# Fitting a nanobody to a DUF465 domain-containing protein

The surface to be covered is a helical face of a DUF465 domain-containing protein, where charged side chains mix with aromatic and aliphatic ones. Every structure and binding outcome here is computed; none is measured.

Target: MNDYINRYQRQYKNALKTYEKLEKVKAEIDFKLKSNPVCSHLHKDLRTVNLDIKITLNEIEHIESHIHQHES

Starting nanobody: EVQLVESGGGLVQPGGSLTLSCAASGSISSFYRLAWYRQAPGKKRELVAEITLIGYTKYMDSVKGRFTISRDNAKNSVYLQMNSLRAEDTAVYYCAAIQYGSSDDEEVHWGQGTLVTVSS

Numbering runs sequentially along each chain, without an antibody scheme. All replacements are in the nanobody, and each mutant is built on the current lead. Initially that is the starting design, which cannot be placed reliably on the target.

1. Q: Is Tyr32Phe+Tyr56Thr a predicted upgrade over the current lead? A: No, it's a sideways move. Removing a hydroxyl in CDR1 and a ring in CDR2 leaves the placement uncertain, with no contacts to interpret.

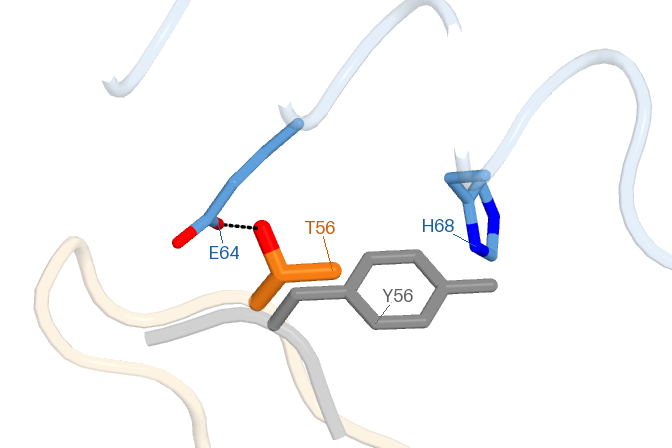
Tyr56Thr (old side chain gray, new orange) with target Glu64 and His68 (blue). The close-ups each come from a single predicted structure, whose polar contacts are dashed; the text counts only contacts that most of the models share.

2. Q: Is predicted binding gained or reduced with Thr52Arg? A: Neither; it's about unchanged. This positive charge in CDR2 does not settle the nanobody by itself, and the starting design stays.

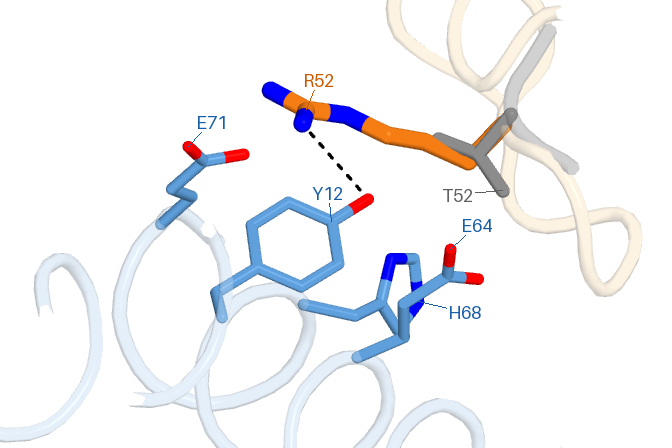
Thr52Arg with target Tyr12, Glu64, His68 and Glu71.

3. Q: Does Ser29Lys+Thr52Arg+Tyr100Ile reduce the modelled hold on the target? A: No, the hold becomes firmer, and this becomes the current lead. A defined interface appears. Lys29 in CDR1 rests against target Glu23, and Ile100 in CDR3 against target Leu16 and Lys17. Arg52 hydrogen-bonds to target Tyr12, lies along Glu64 and forms a salt bridge with Glu71. Since Arg52 alone changes little, one or both companions probably contribute.

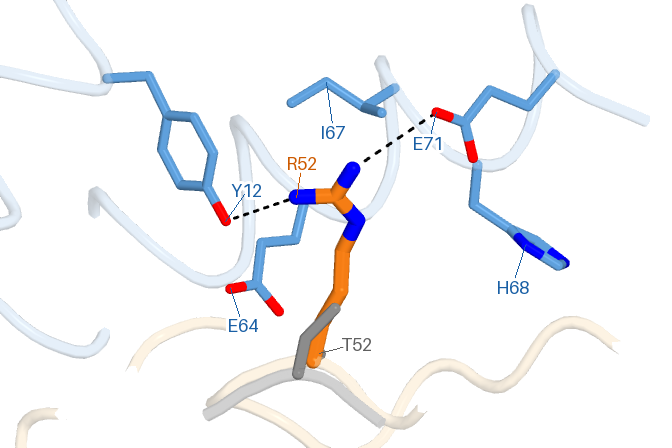
Thr52Arg with target Tyr12, Glu64 and Glu71.

4. Q: Is Arg52Tyr+Ile54His an upgrade for predicted binding? A: No, it's a downgrade. Tyr52 touches target Glu64 and His68 but forfeits arginine's hydrogen bond and salt bridge. Also in CDR2, Ile54 contacts target Ile60, Glu61 and Glu64, with a backbone hydrogen bond to the last; His54 keeps only Glu61. Binder Leu53 and Tyr56 lose their links to target Glu64 too, suggesting a loosened loop.

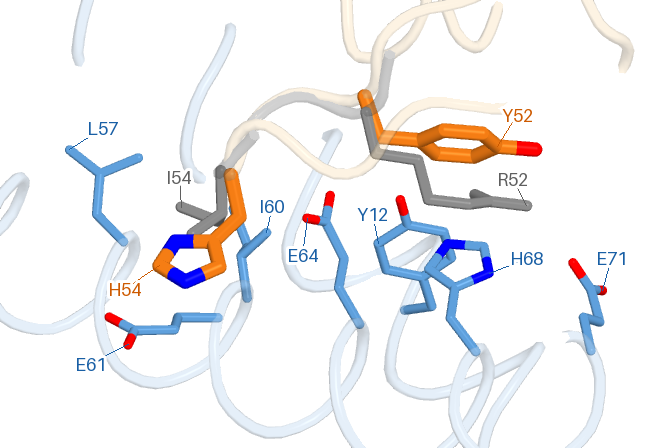
Arg52Tyr+Ile54His with target Tyr12, Glu61, Glu64 and Glu71.

5. Q: Is computed binding gained or reduced with Tyr32Thr+Ile54Asp+Tyr56Val? A: Greatly reduced, with no dependable placement left. In the current lead, Tyr32 covers target Tyr12 and Leu16, while Tyr56 covers target Glu64, Ser65 and His68. Both rings go, and Asp54 brings negative charge toward target glutamates; any of these could be responsible.

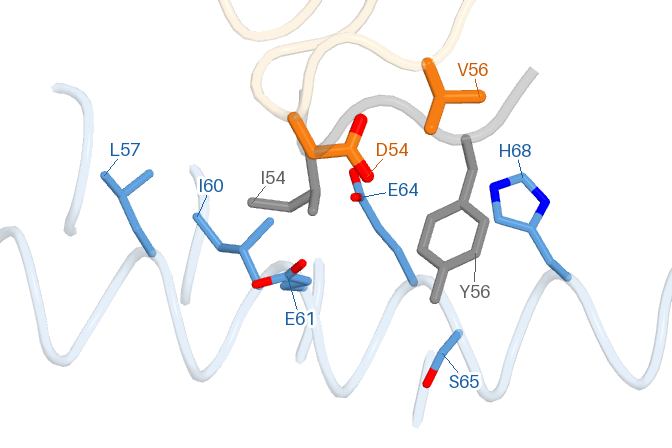
Ile54Asp+Tyr56Val with target Ile60, Glu61, Glu64 and His68.

6. Q: Does Tyr56Gln reduce the predicted hold? A: Yes, sharply, and the pose becomes uncertain. This isolates position 56: flexible, polar glutamine apparently cannot replace a broad ring lying across target Glu64, Ser65 and His68.

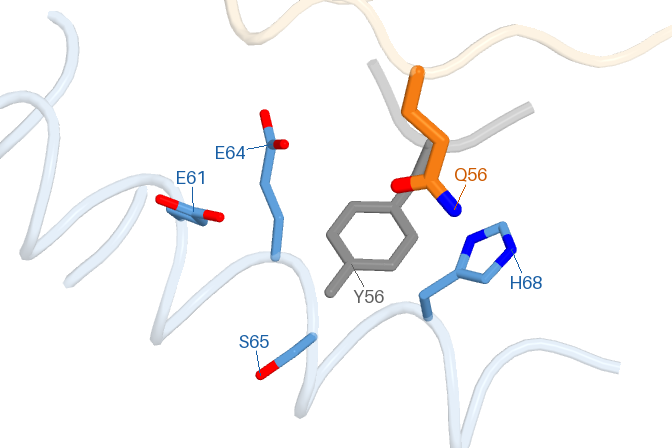
Tyr56Gln with target Glu64, Ser65 and His68.

7. Q: Is Arg52Phe+Leu53Ile+Tyr56Phe a predicted upgrade? A: No, it's a large downgrade, without a trustworthy pose. Phe52 cannot make arginine's polar bonds, and Phe56 lacks tyrosine's hydroxyl. Leu53, which touches target Tyr19 and makes a backbone hydrogen bond to Glu64, gives way to a differently branched side chain. The effects cannot be separated.

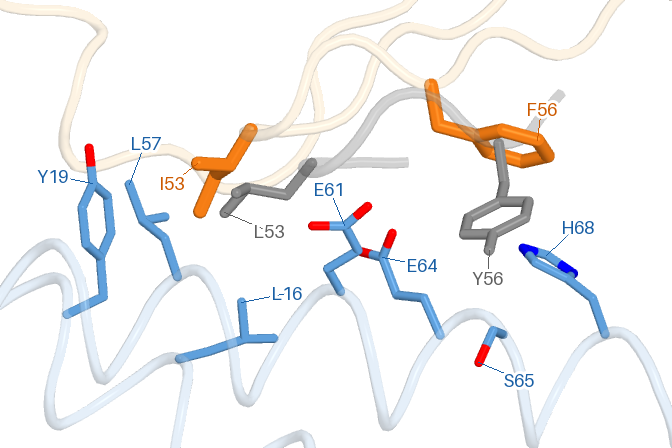
Leu53Ile+Tyr56Phe with target Tyr19, Glu64 and His68.

8. Q: Is modelled binding gained or reduced with Tyr56Leu? A: Greatly reduced, and the nanobody no longer docks convincingly. Greasy leucine fares like polar glutamine, suggesting that the patch around target His68 favors tyrosine's flat shape, its hydroxyl, or both.

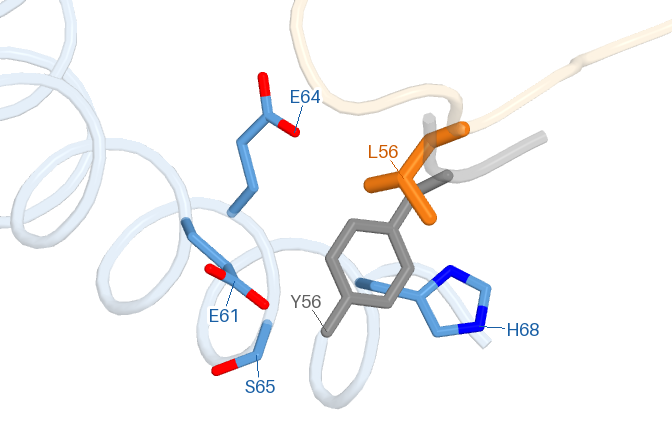
Tyr56Leu with target Glu64, Ser65 and His68.

9. Q: Does Tyr32Pro+Ile54Arg reduce the predicted hold? A: No, the hold becomes firmer, and both replacements carry forward. Pro32 keeps tyrosine's contacts with target Tyr12 and Leu16. Arg54 keeps isoleucine's contacts, reaches target Leu57 and adds a salt bridge to Glu61, although binder Ile100 eases off target Lys17. Arginine's long stem and charged tip plausibly suit this partly greasy, partly acidic patch, but neither replacement is tested alone.

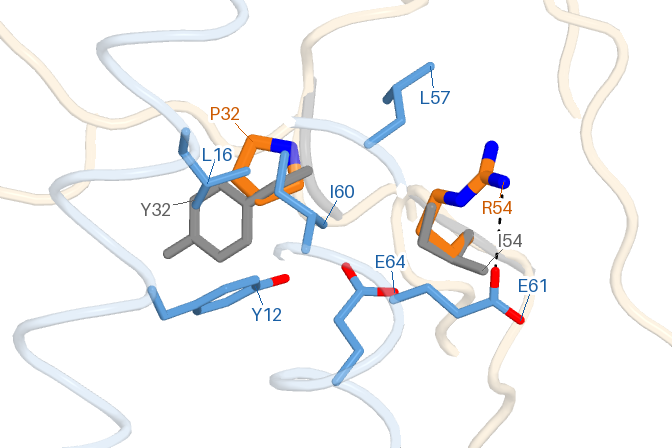
Tyr32Pro+Ile54Arg with target Tyr12, Leu16, Leu57 and Glu61.

10. Q: Is Arg52Thr+Ile100Tyr+Ser102Asp an upgrade for computed binding? A: No, it's a steep downgrade, with no settled pose. Short, neutral Thr52 cannot reproduce the bridge to target Glu71. Tyr100 adds bulk where isoleucine only grazes target Lys13, Leu16 and Lys17, while Ser102 in CDR3 has no lasting contact to lose. The two reversions are the likelier causes.

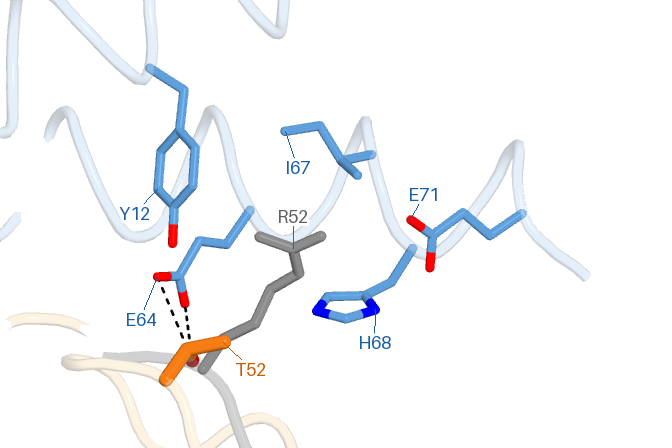
Arg52Thr with target Tyr12, Glu64 and Glu71.

11. Q: Is predicted binding gained or reduced with Ser30Arg+Arg52Ala+Arg54Glu? A: Greatly reduced, and the placement is unreliable. Both bridging arginines go, and Glu54 may repel target Glu61. Arg30 could also crowd the spot where CDR1's small serine meets target Tyr19 and Glu20.

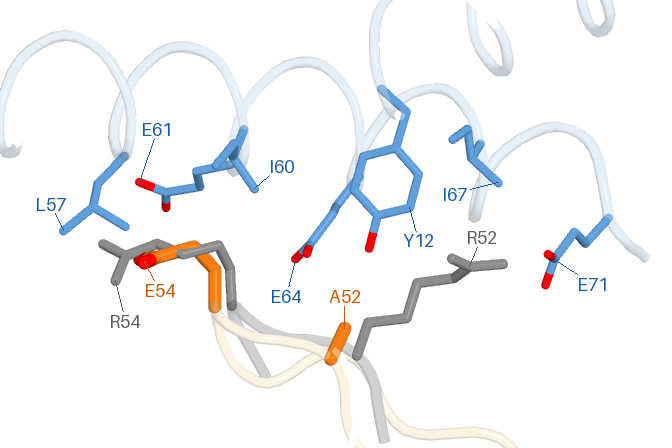
Arg52Ala+Arg54Glu with target Glu61, Glu64 and Glu71.

12. Q: Does Ile98Thr reduce the modelled hold? A: No, the hold becomes firmer, and Thr98 joins the current lead. Neither residue at this CDR3 position touches the target consistently, so contacts do not explain the gain.

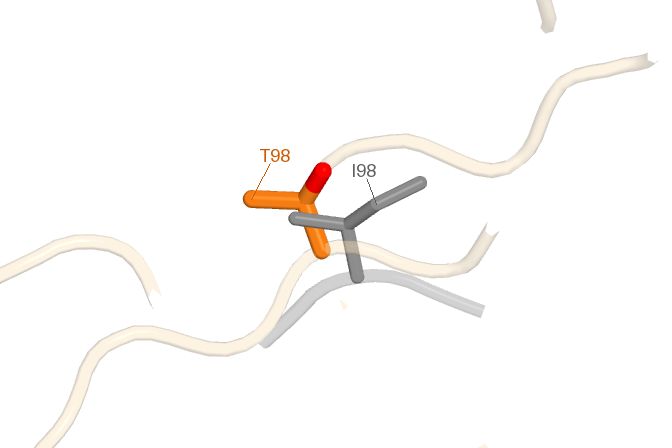
Ile98Thr, with no target residue close enough to draw.

13. Q: Is Arg52Asn+Arg54Leu a predicted upgrade? A: No, it's a large downgrade that leaves the pose in doubt. Asparagine offers polarity and leucine offers packing, but neither can form the salt bridges to target Glu71 and Glu61. Lost charge and reach are likely explanations.

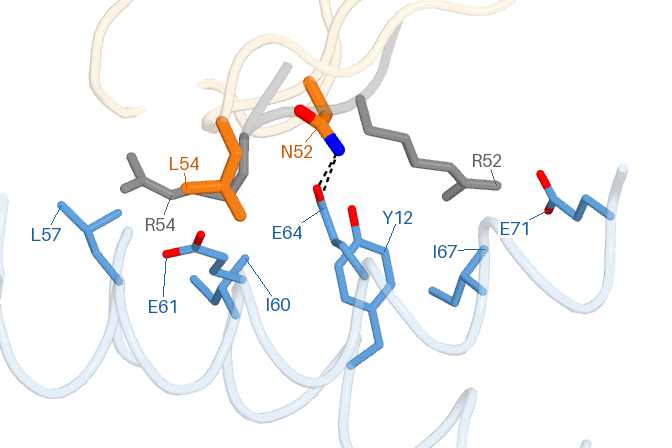
Arg52Asn+Arg54Leu with target Tyr12, Glu61 and Glu71.

14. Q: Is computed binding gained or reduced with Ser102Asp? A: Neither; it's about unchanged, so serine stays. Asp102 gains a backbone hydrogen bond to target Lys17 where serine has no steady partner, showing that an extra contact need not help. This also points to the reversions as the trouble in mutant 10.

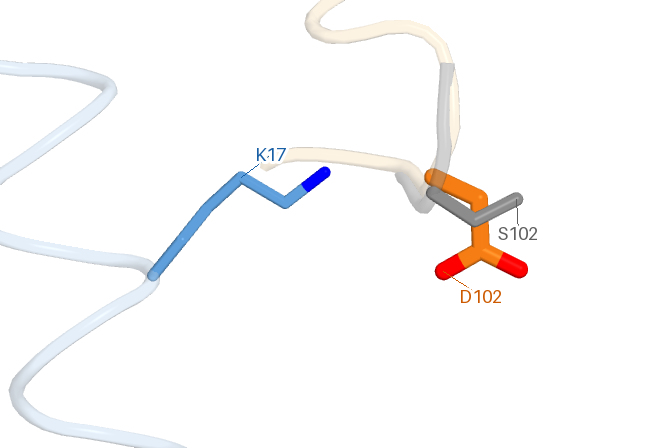
Ser102Asp with target Lys17.

15. Q: Does Ile100Glu reduce the predicted hold? A: Yes, severely. Glu100 trades isoleucine's packing against target Leu16 and Lys17 for a salt bridge to Lys13. Binder Leu53 gains target Ile60, but binder Lys29 and Ser30 lose packing against target Glu23 and Tyr19 respectively, and Arg52 loses its hydrogen bond to target Tyr12. The new charge pair seems to come at the expense of the wider fit.

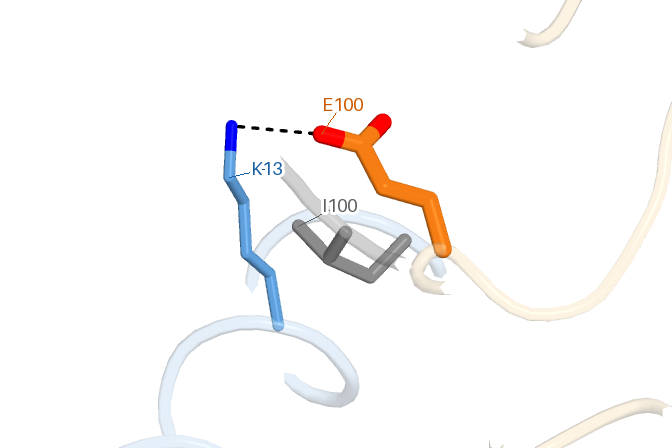
Ile100Glu with target Lys13, the old binder laid onto the new pose.

16. Q: Is Lys58Asn+Ile100His an upgrade for modelled binding? A: No, it's a major downgrade, with no credible placement. Lys58 in CDR2 only brushes target Glu71, though its charge might matter. Histidine puts a polar ring where isoleucine meets target Leu16 and Lys17, plausibly a poorer match, but either replacement could contribute.

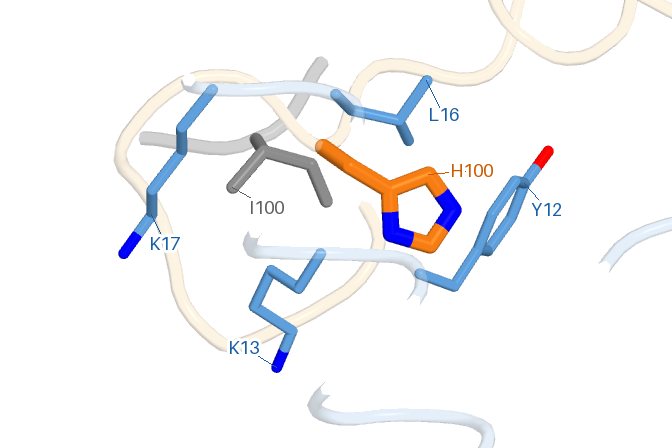
Ile100His with target Tyr12, Lys13, Leu16 and Lys17.

17. Q: Is predicted binding gained or reduced with Pro32Tyr+Gly55Ala? A: Greatly reduced. Tyr32 still meets target Tyr12 and Leu16, while Ala55 in CDR2 loses glycine's faint touch on target Glu64. Binder Leu53 picks up target Ile60, but Lys29 loses its salt bridge to target Glu23. Altered loop shape is a possible cause, since proline restricts a backbone and glycine frees it.

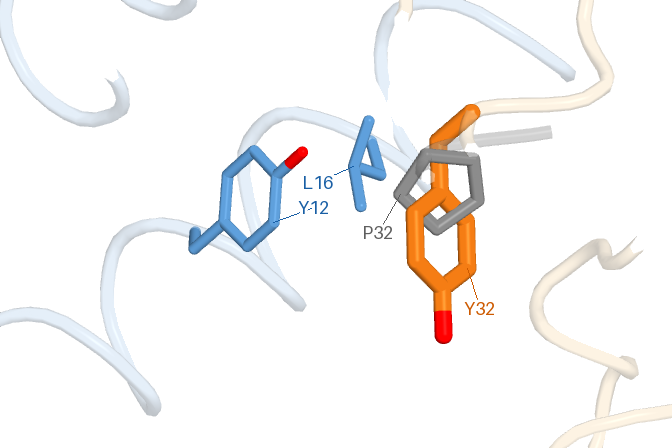
Pro32Tyr with target Tyr12 and Leu16.

The best design is mutant 12, carrying Ser29Lys+Tyr32Pro+Thr52Arg+Ile54Arg+Ile98Thr+Tyr100Ile. Its predicted binding is far better than the starting design's, and its interface is modelled with moderate confidence.

Final nanobody: EVQLVESGGGLVQPGGSLTLSCAASGSIKSFPRLAWYRQAPGKKRELVAEIRLRGYTKYMDSVKGRFTISRDNAKNSVYLQMNSLRAEDTAVYYCAATQIGSSDDEEVHWGQGTLVTVSS

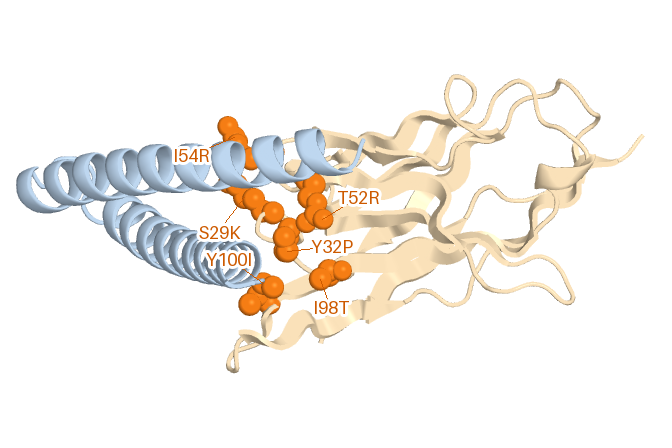
The final complex, target pale blue and binder pale orange, with side chains that differ from the start as orange spheres.

The predictions favor a CDR2 with long, positive side chains facing the target's glutamates: Arg52 toward target Glu71 and Tyr12, and Arg54 toward target Glu61 and the hydrophobic Leu57 and Ile60. Binder positions 53 and 54 make backbone hydrogen bonds to target Glu64, and Tyr56 spreads along that helix from Glu61 to His68. In CDR1, Lys29 pairs with target Glu23, Ser30 meets target Tyr19 and Glu20, and Pro32 covers target Tyr12 and Leu16. In CDR3, aliphatic Ile100 sits against target Leu16 and Lys17, Asp104 forms a salt bridge to that lysine, and Thr98 is favored without steady contact.

The predictions disfavor glutamine or leucine at binder position 56 and glutamate at 100. On the less direct evidence of combined replacements, they also disfavor removing either arginine, placing an acid at 54 or a ring at 100, and disturbing Pro32 and Gly55 together.